The target was a thiol-disulfide oxidoreductase from Alphaproteobacteria.

Target sequence: MTHEIQVLYNARCPVCRAEIAHYAGYVDAHGLPVIFQDLNAGGLEHWGISADQAARRLHVRQNDRVLSGVDAFAALWAALPRYRWAARIVALPGLRQVASLIYERVLAPRLYARHLAREAKRAAS

Starting nanobody, numbered sequentially along the chain: QLQLVESGGGLVQAGGSMRLSCAASRNIYNFYMGWHRQAPGKQRELVAKIFGEITDYADSVKGRFTISRDNTKNTVYLQMNSLKVEDTAVYYCAAWNKIYNLEYWGQGTQVTVSS

Folding the sequences together gives this model.
């Protein structure tokens, strides 16, 4: 009854790619059923979101449910034994709300803005 | 560090079916897995690939070949139906991981389709 957890990330985002590579190394070393899917490689119909929506924040799919933002990070961390403590901490109501505010107001928009800049550059060439 | 062992190849009559298997020496969750083939005198070509739920096929095999994977057995399958003489080739299992730019190949298995 073990279900794979799928993580949708932006491989064209250097910060995102570096962070995911860290988790992927841990996942591969421990044989964990965590899959990292690049939003730029297609297959988004299984997620029910557009490429633009996928680029705005991290998404996780587990048991046919799609989580985004801080909830997606919490689900990812909960699937990694080394990081379960972080999942527990961020699930606390006060801390979750603060983390979500920071992620949605500061981190995600900055990464999304850099994504848009990179995509505009690619289209101009 | 990833070893791929193909099996299931051989001789088959045109119109027949054959299933190739590729066993991996460790988990393949984050690998693109695929089958390539190389006919005599031709360049190696991608036949099918799979990552997670995403599959893709060469136009020449669409509707006839099906790639699948069983992550619990670390195995990838290629079901080949309605085989044609032009499908005769050495079929190679490949695994690649785009996060680390790693690529691994099996030794290949001969598939021969007789008319």
């Amino acid at each position: 009854m073990t279900h794979e957890i799928q993580v949708l990330y932006n491989a064209r985002c250097p910060v995102c790619r570096a962070e995911i590579a860290h988790y992927a190394g841990y996942v591969d070393a421990h044989g964990l059923p965590v899959i990292f899917q690049d939003l730029n490689a297609g297959g988004l119909e299984h997620w029910g979101i557009s490429a633009d929506q996928a680029a705005r924040r991290l998404h996780v799919r587990q048991n046919d449910r799609v989580l985004s933002g801080v909830d997606a990070f919490a689900a990812l961390w909960a699937a990694l034994p080394r990081y379960r403590w972080a999942a527990r901490i961020v699930a606390l109501p006060g801390l979750r709300q603060v983390a979500s505010l920071i992620y949605e107001r500061v981190l995600a928009p900055r990464l999304y803005a850099r994504h848009l800049a990179r995509e505009a550059k690619r289209a101009a060439s | 560090q990833l070893q791929l062992v193909e099996s299931g190849g051989g001789l088959v009559q045109a119109g027949g079916s054959m299933r190739l298997s590729c066993a991996a020496s460790r988990n393949i969750y984050n690998f693109y897995m695929g089958w390539h083939r190389q006919a005599p005198g031709k360049q190696r070509e991608l036949v099918a690939k799979i990552f997670g739920e995403i599959t893709d096929y060469a136009d020449s095999v669409k509707g006839r070949f099906t790639i699948s994977r069983d992550n619990t057995k670390n195995t990838v399958y290629l079901q080949m139906n309605s085989l044609k003489v032009e499908d005769t080739a050495v079929y190679y299992c490949a695994a690649w991981n785009k996060i680390y730019n790693l690529e691994y190949w099996g030794q290949g298995t001969q598939v021969t389709v007789s008319s």

All structures and binding outcomes were predicted rather than measured, with designs judged by a model's score for the interface.

## Design 1: Y29I

Y29I, in CDR1, weakened predicted binding relative to the starting nanobody, the initial reference. Tyr29 had rested against target Glu4, Leu32, Pro33 and Ile35, whereas the mutant could not be placed with confidence. A short, branched side chain probably could not span this patch of loop and strand.

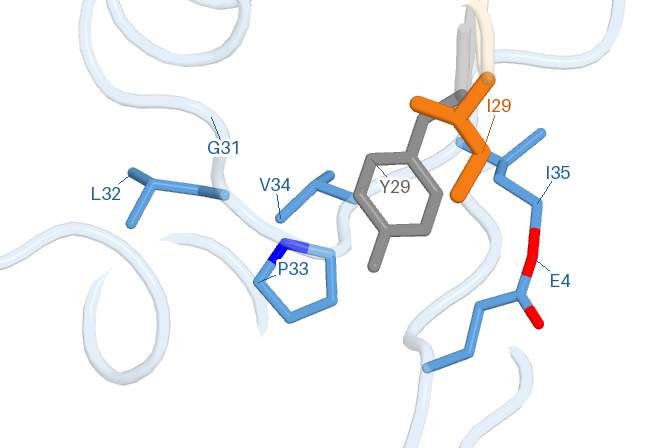
Y29I near target Glu4, Leu32, Pro33 and Ile35, with the old side chain gray, the new one orange and target residues blue. Here and below, any dashes link polar atoms that lie close in one sampled model; the text goes by what most predictions agree on, which may be fewer bonds.

## Design 2: R26S

The CDR1 mutation R26S was inferior to the reference by the score. Arg26 had only grazed Asp28 on a target helix, yet serine left the binding orientation uncertain. Losing a positive charge near that acid may have mattered, although so light a contact explained little.

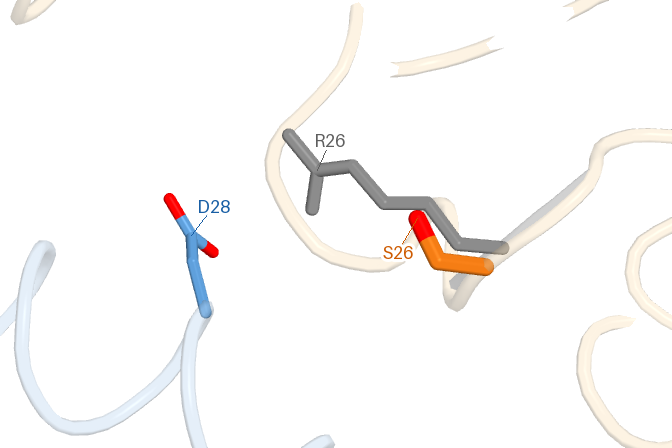
R26S beside target Asp28.

## Design 3: G52N

With G52N in CDR2, the modelled interface improved. Gly52 had made no persistent contact, while Asn52 hydrogen-bonded to target Gln6 and Gln37 and lay against Ile35. An amide both donates and accepts hydrogen bonds, which likely suited these strand glutamines. Binder Tyr100 lost its packing against target Gly25, but the design became the reference.

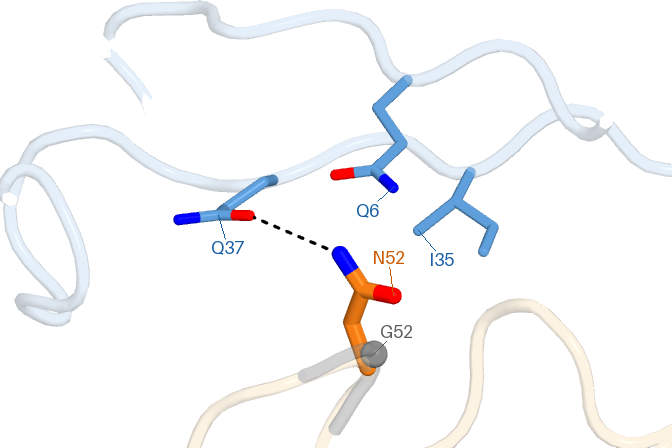
G52N with target Gln6, Ile35 and Gln37.

## Design 4: N52D

Predicted binding was far weaker after N52D at the same CDR2 position. Asparagine's hydrogen bonds to target Gln6 and Gln37 gave way to a complex too uncertain to interpret. Aspartate is similar in shape, so the likely causes were its lack of a side-chain donor and the cost of putting a charge against target Ile35.

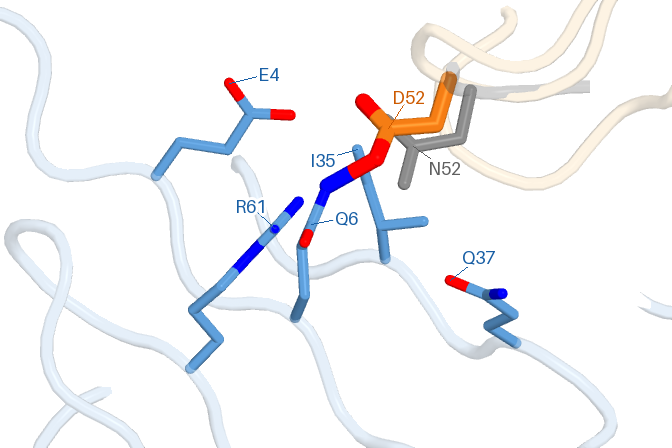
N52D among target Glu4, Gln6, Ile35, Gln37 and Arg61.

## Design 5: N27F

The modelled interface deteriorated with N27F in CDR1. Asn27 had brushed target Asp28 and Gly31, and Phe27 found no lasting partner. Elsewhere, binder Tyr100 gained contact with target Ala24, but binder Asn52 lost its hydrogen bond to target Gln37, and binder Glu53 left target His46. The bulky ring may have shifted how the nanobody sat.

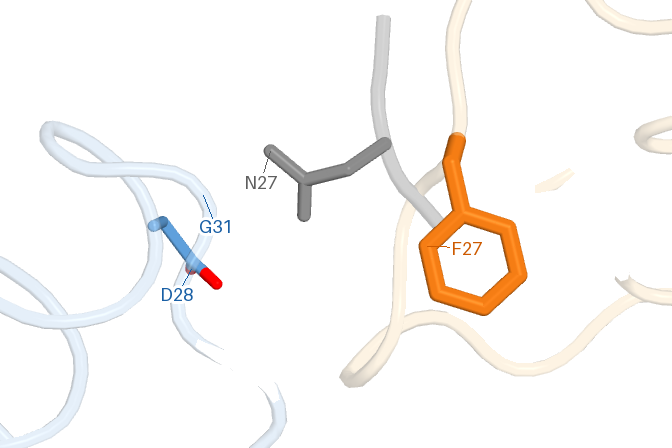
N27F near target Asp28 and Gly31.

## Design 6: F51M

F51M, in CDR2, was far inferior by the score. Phe51 had covered the target strand at Ile35, Phe36 and Gln37, and no reliable arrangement emerged with methionine. Hydrophobicity alone appeared insufficient: a flexible chain probably could not replace the flat, rigid face of the ring.

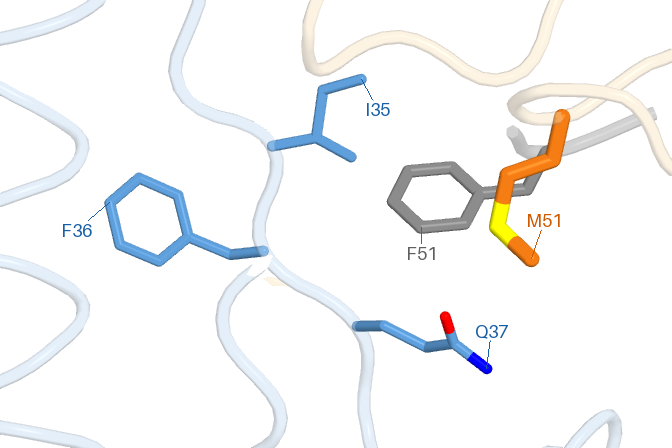
F51M with target Ile35, Phe36 and Gln37.

## Design 7: Y29R

Y29R in CDR1 left predicted binding about the same and was not carried forward. Like tyrosine, Arg29 lay along target Pro33 and Ile35, and it also formed a salt bridge with Glu4 and a hydrogen bond to the Leu32 backbone. Meanwhile, binder Arg26 lost its salt bridge to target Asp28, and binder Asn71 its hydrogen bond to target Glu4. Gains and losses may have cancelled. Taken with Y29I, this suggested that reach mattered more here than aromaticity.

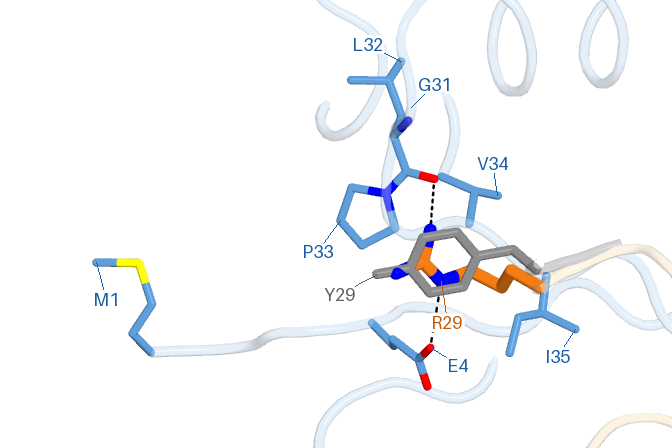
Y29R beside target Glu4, Leu32, Pro33 and Ile35.

## Design 8: Y100F

Predicted binding grew stronger with Y100F in CDR3. Tyr100 had hydrogen-bonded to the backbone of target Ala21 and Gly25, whereas Phe100 settled against Ala21, Ala24 and Gly25. Such small residues leave a shallow, largely nonpolar helix face, which probably suited a ring with no hydroxyl to accommodate. G52N+Y100F became the reference.

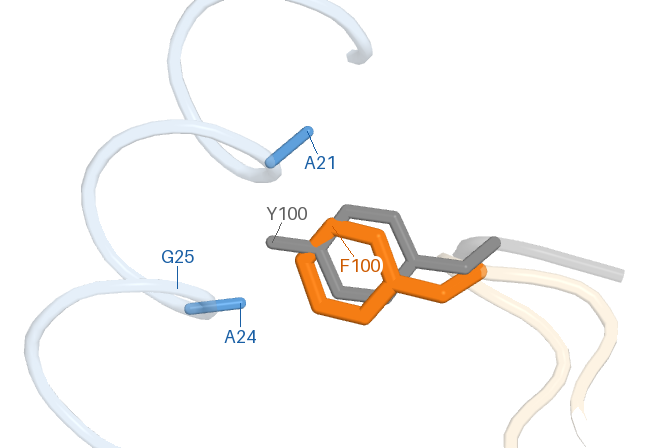
Y100F with target Ala21, Ala24 and Gly25.

## Design 9: F100P

F100P, at the same CDR3 position, caused the modelled interface to deteriorate. Pro100 kept none of the ring's contacts with target Ala21, Ala24 and Gly25, and binder Ile99 also came away from Ala24. Proline offers less surface and restricts the backbone, so it may have drawn both residues off the helix.

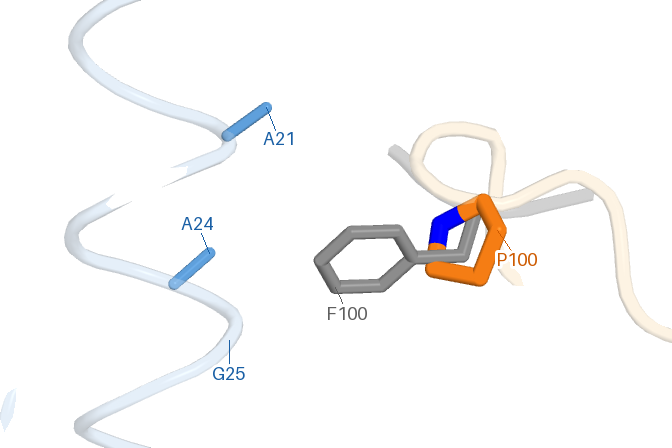
F100P near target Ala21, Ala24 and Gly25.

## Design 10: I54N

By the score, I54N in CDR2 was roughly level with the reference. Isoleucine and asparagine both leaned on Gly43 in a target loop, suggesting that this contact did not require a hydrophobic side chain. The reference kept Ile54.

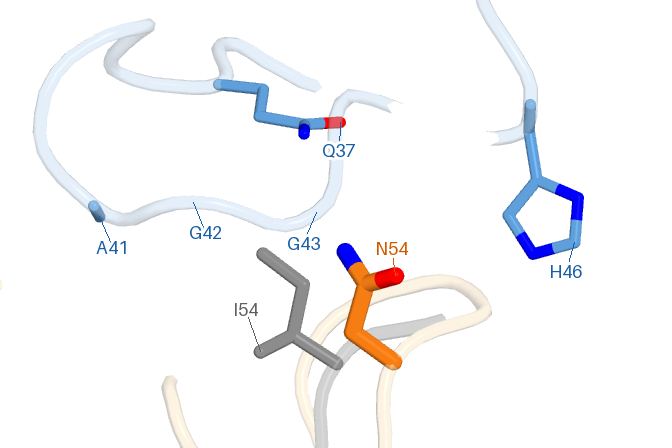
I54N with target Gln37, Gly43 and His46.

## Design 11: F51Y

The CDR2 mutation F51Y made predicted binding much weaker. Tyr51 still lay against target Ile35 and Phe36 and added a hydrogen bond to the Phe36 backbone, but lacked phenylalanine's contact with Gln37. Accommodating the hydroxyl and stripping its water may have cost more than the bond returned. Together with F51M, this pointed to a preference for an unsubstituted ring.

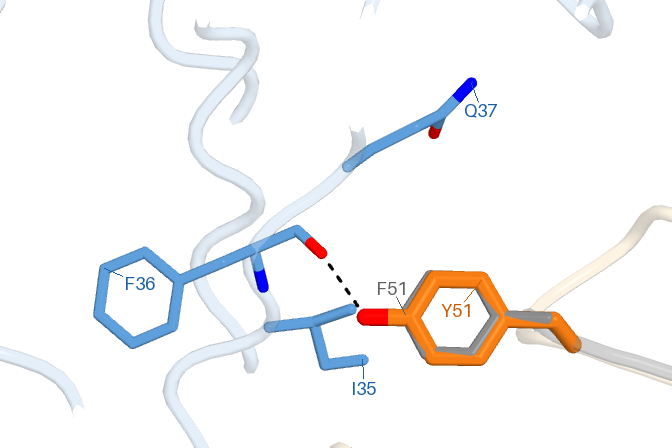
F51Y beside target Ile35, Phe36 and Gln37.

## Design 12: R26S

Made this time on G52N+Y100F, the CDR1 mutation R26S was far inferior by the score. In this reference Arg26 formed a salt bridge with target Asp28, and the serine variant had no dependable placement. Both R26S results fitted a preference for a long, positive side chain. The bridge was perhaps only part of the reason, since Y29R had lost it at no net cost.

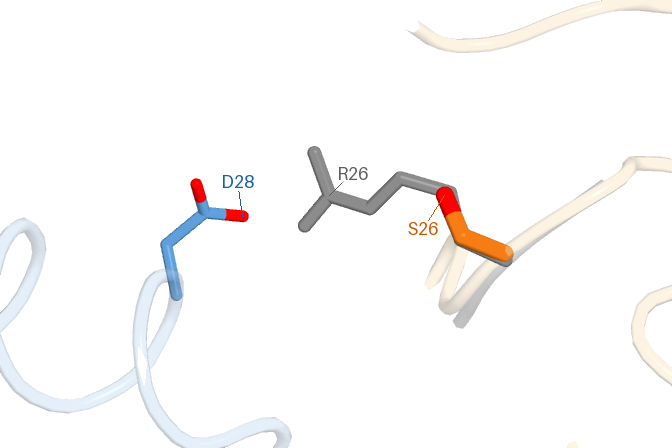
R26S near target Asp28, with the variant overlaid on the earlier design's pose.

## Design 13: K98T

The modelled interface was essentially unchanged by K98T in CDR3. Neither lysine nor threonine engaged the target consistently, so the lost charge seemed to matter little. The mutation was not retained.

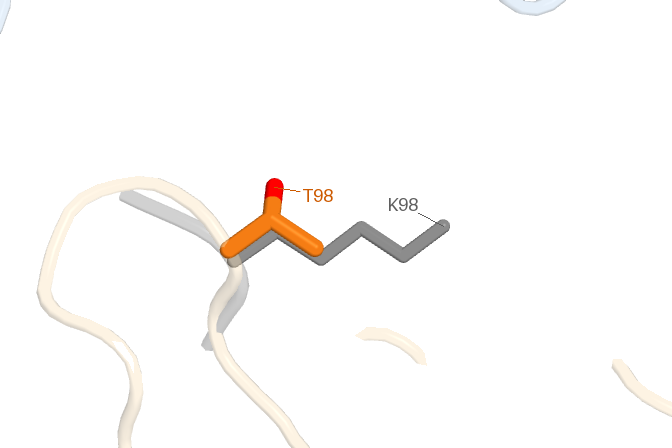
K98T, with no target residue near enough to draw.

## Design 14: Y32F

With Y32F in CDR1, the modelled interface deteriorated sharply. Tyr32 had only skimmed Ala41 in a target loop, and Phe32 held no regular contact. The contacts did not explain so large a loss. The hydroxyl might have supported the binder's own loop structure, but that remained conjecture.

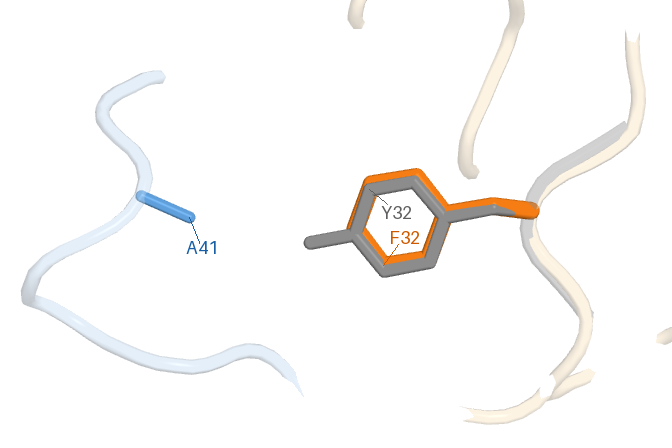
Y32F beside target Ala41.

## Design 15: I99S

I99S in CDR3 gave far weaker predicted binding. Ile99 had sat against target Ala21 and Ala24, while Ser99 hydrogen-bonded to target Tyr9 and touched Arg17. Binder Phe100 gained contact with target Ile20, but binder Phe51 left target Phe36, and binder Glu53 lost both its contact with target His46 and its salt bridge to Arg61. Removing a hydrophobic anchor from the helix seemed to have shifted the nanobody at the expense of CDR2.

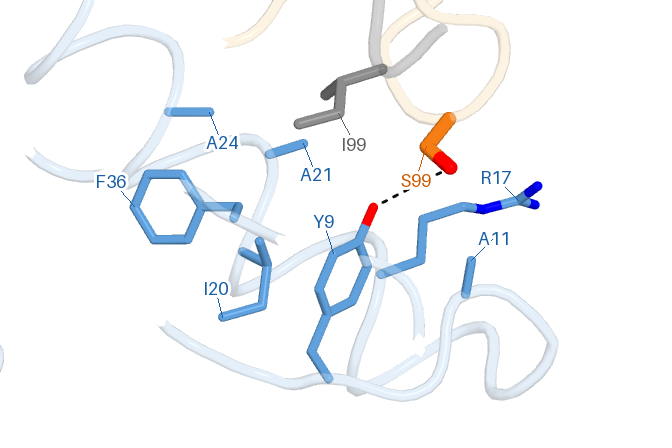
I99S among target Tyr9, Arg17, Ile20, Ala21, Ala24 and Phe36.

## Design 16: N30W

The design carrying N30W in CDR1 was greatly inferior by the score. Asn30 had hydrogen-bonded to the backbone of target Val34 and Phe36; with tryptophan, the model reached no trustworthy complex. A small amide can pair with the exposed edge of a strand, and the large indole probably could neither fit there nor reproduce those bonds.

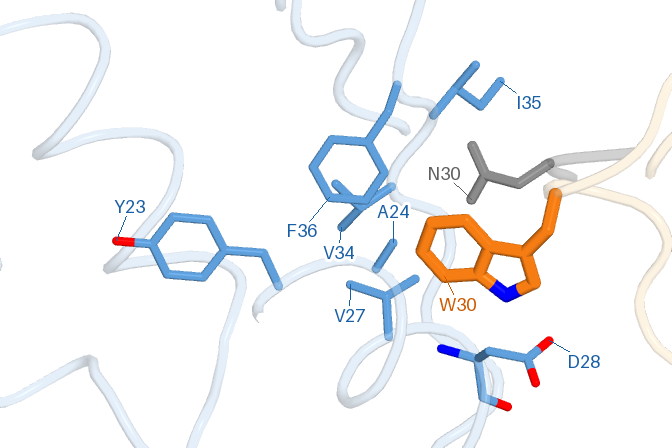
N30W overlaid on the earlier design's pose, near target Val27, Val34, Ile35 and Phe36.

## Design 17: W96E

W96E, in CDR3, was superior by the score. Neither Trp96 nor Glu96 maintained contact with the target, so the contacts offered no explanation, although an indirect effect on loop shape was possible. G52N+W96E+Y100F became the reference.

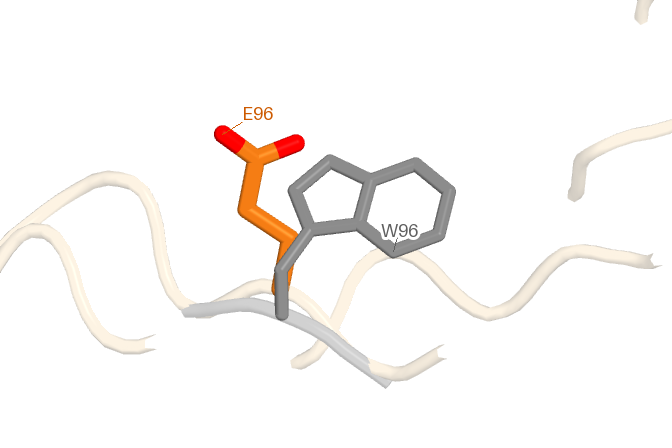
W96E, with no target residue within drawing range.

## Design 18: N52F

Predicted binding weakened with N52F in CDR2. Phe52 rested on target Gln6 and Ile35 but could not make asparagine's hydrogen bonds to Gln6 and Gln37, and binder Ile54 also lost contact with target Gln37. Asparagine's advantage over glycine, aspartate and phenylalanine suggested that this site favored neutral hydrogen bonding.

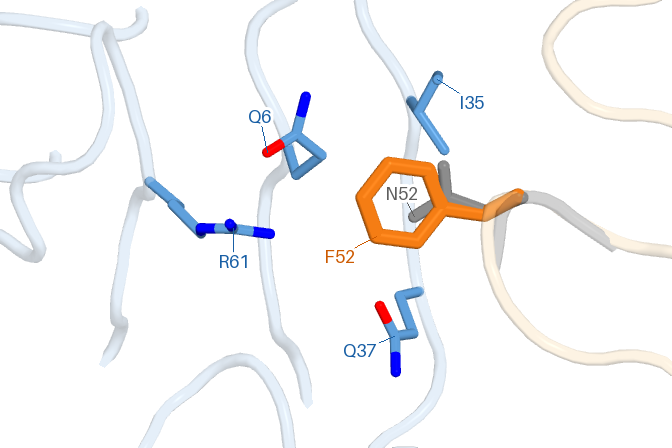
N52F with target Gln6, Ile35, Gln37 and Arg61.

## Design 19: N101G

N101G in CDR3 made no appreciable difference to predicted binding. Although next to binder Phe100, the position had no sustained target contact as either asparagine or glycine, which probably explained its tolerance. The reference kept Asn101.

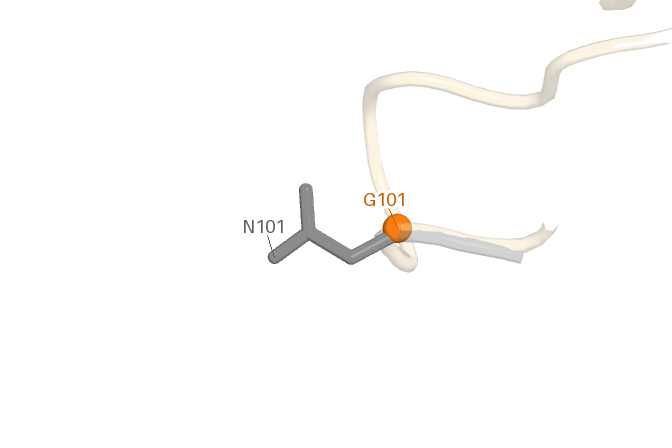
N101G, with no target residue close enough to show.

## What the predictions favored

The best design was G52N+W96E+Y100F. Its interface was modelled with confidence, and its predicted binding was far stronger than that of the starting nanobody.

Final sequence: QLQLVESGGGLVQAGGSMRLSCAASRNIYNFYMGWHRQAPGKQRELVAKIFNEITDYADSVKGRFTISRDNTKNTVYLQMNSLKVEDTAVYYCAAENKIFNLEYWGQGTQVTVSS

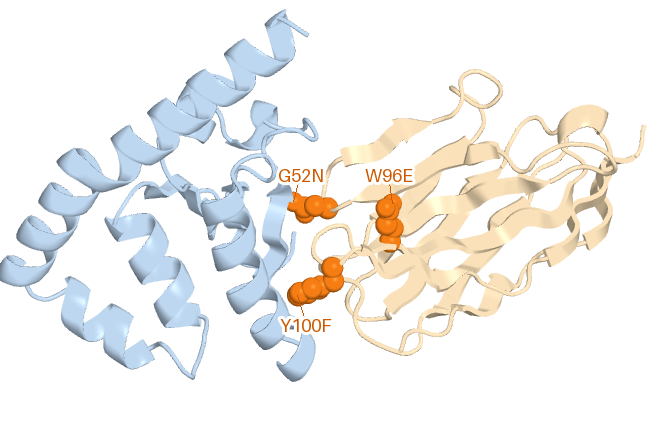
The whole final complex, with the target pale blue, the binder pale orange and the side chains of G52N+W96E+Y100F as orange spheres.

Along the target strand from Val34 to Gln37, the predictions favored small, neutral amides around a plain aromatic ring. Binder Asn30 bonded to the strand's backbone, Phe51 covered its surface, and Asn52 paired with target Gln6 and Gln37. On the target helix at Ala21, Ala24 and Gly25, they favored substantial nonpolar side chains, supplied by binder Ile99 and Phe100.

Around this core, binder position 29 suited a far-reaching side chain, tyrosine or arginine, over target Pro33 and Ile35. Binder Arg26 complemented target Asp28, and binder Glu53 paired with target Arg61, though position 53 was never varied. Binder Tyr32 and Glu96 were preferred for reasons the contacts did not reveal, while positions 54, 98 and 101 each tolerated the one substitution tried.

The predictions argued against bulky rings at binder positions 27, 30 and 52, a negative charge at 52, methionine or tyrosine at 51, isoleucine at 29, serine at 26 or 99, and proline at 100. At positions 51, 99 and 100, a hydroxyl-bearing residue made hydrogen bonds to the target, yet in each case the nonpolar phenylalanine or isoleucine gave stronger predicted binding.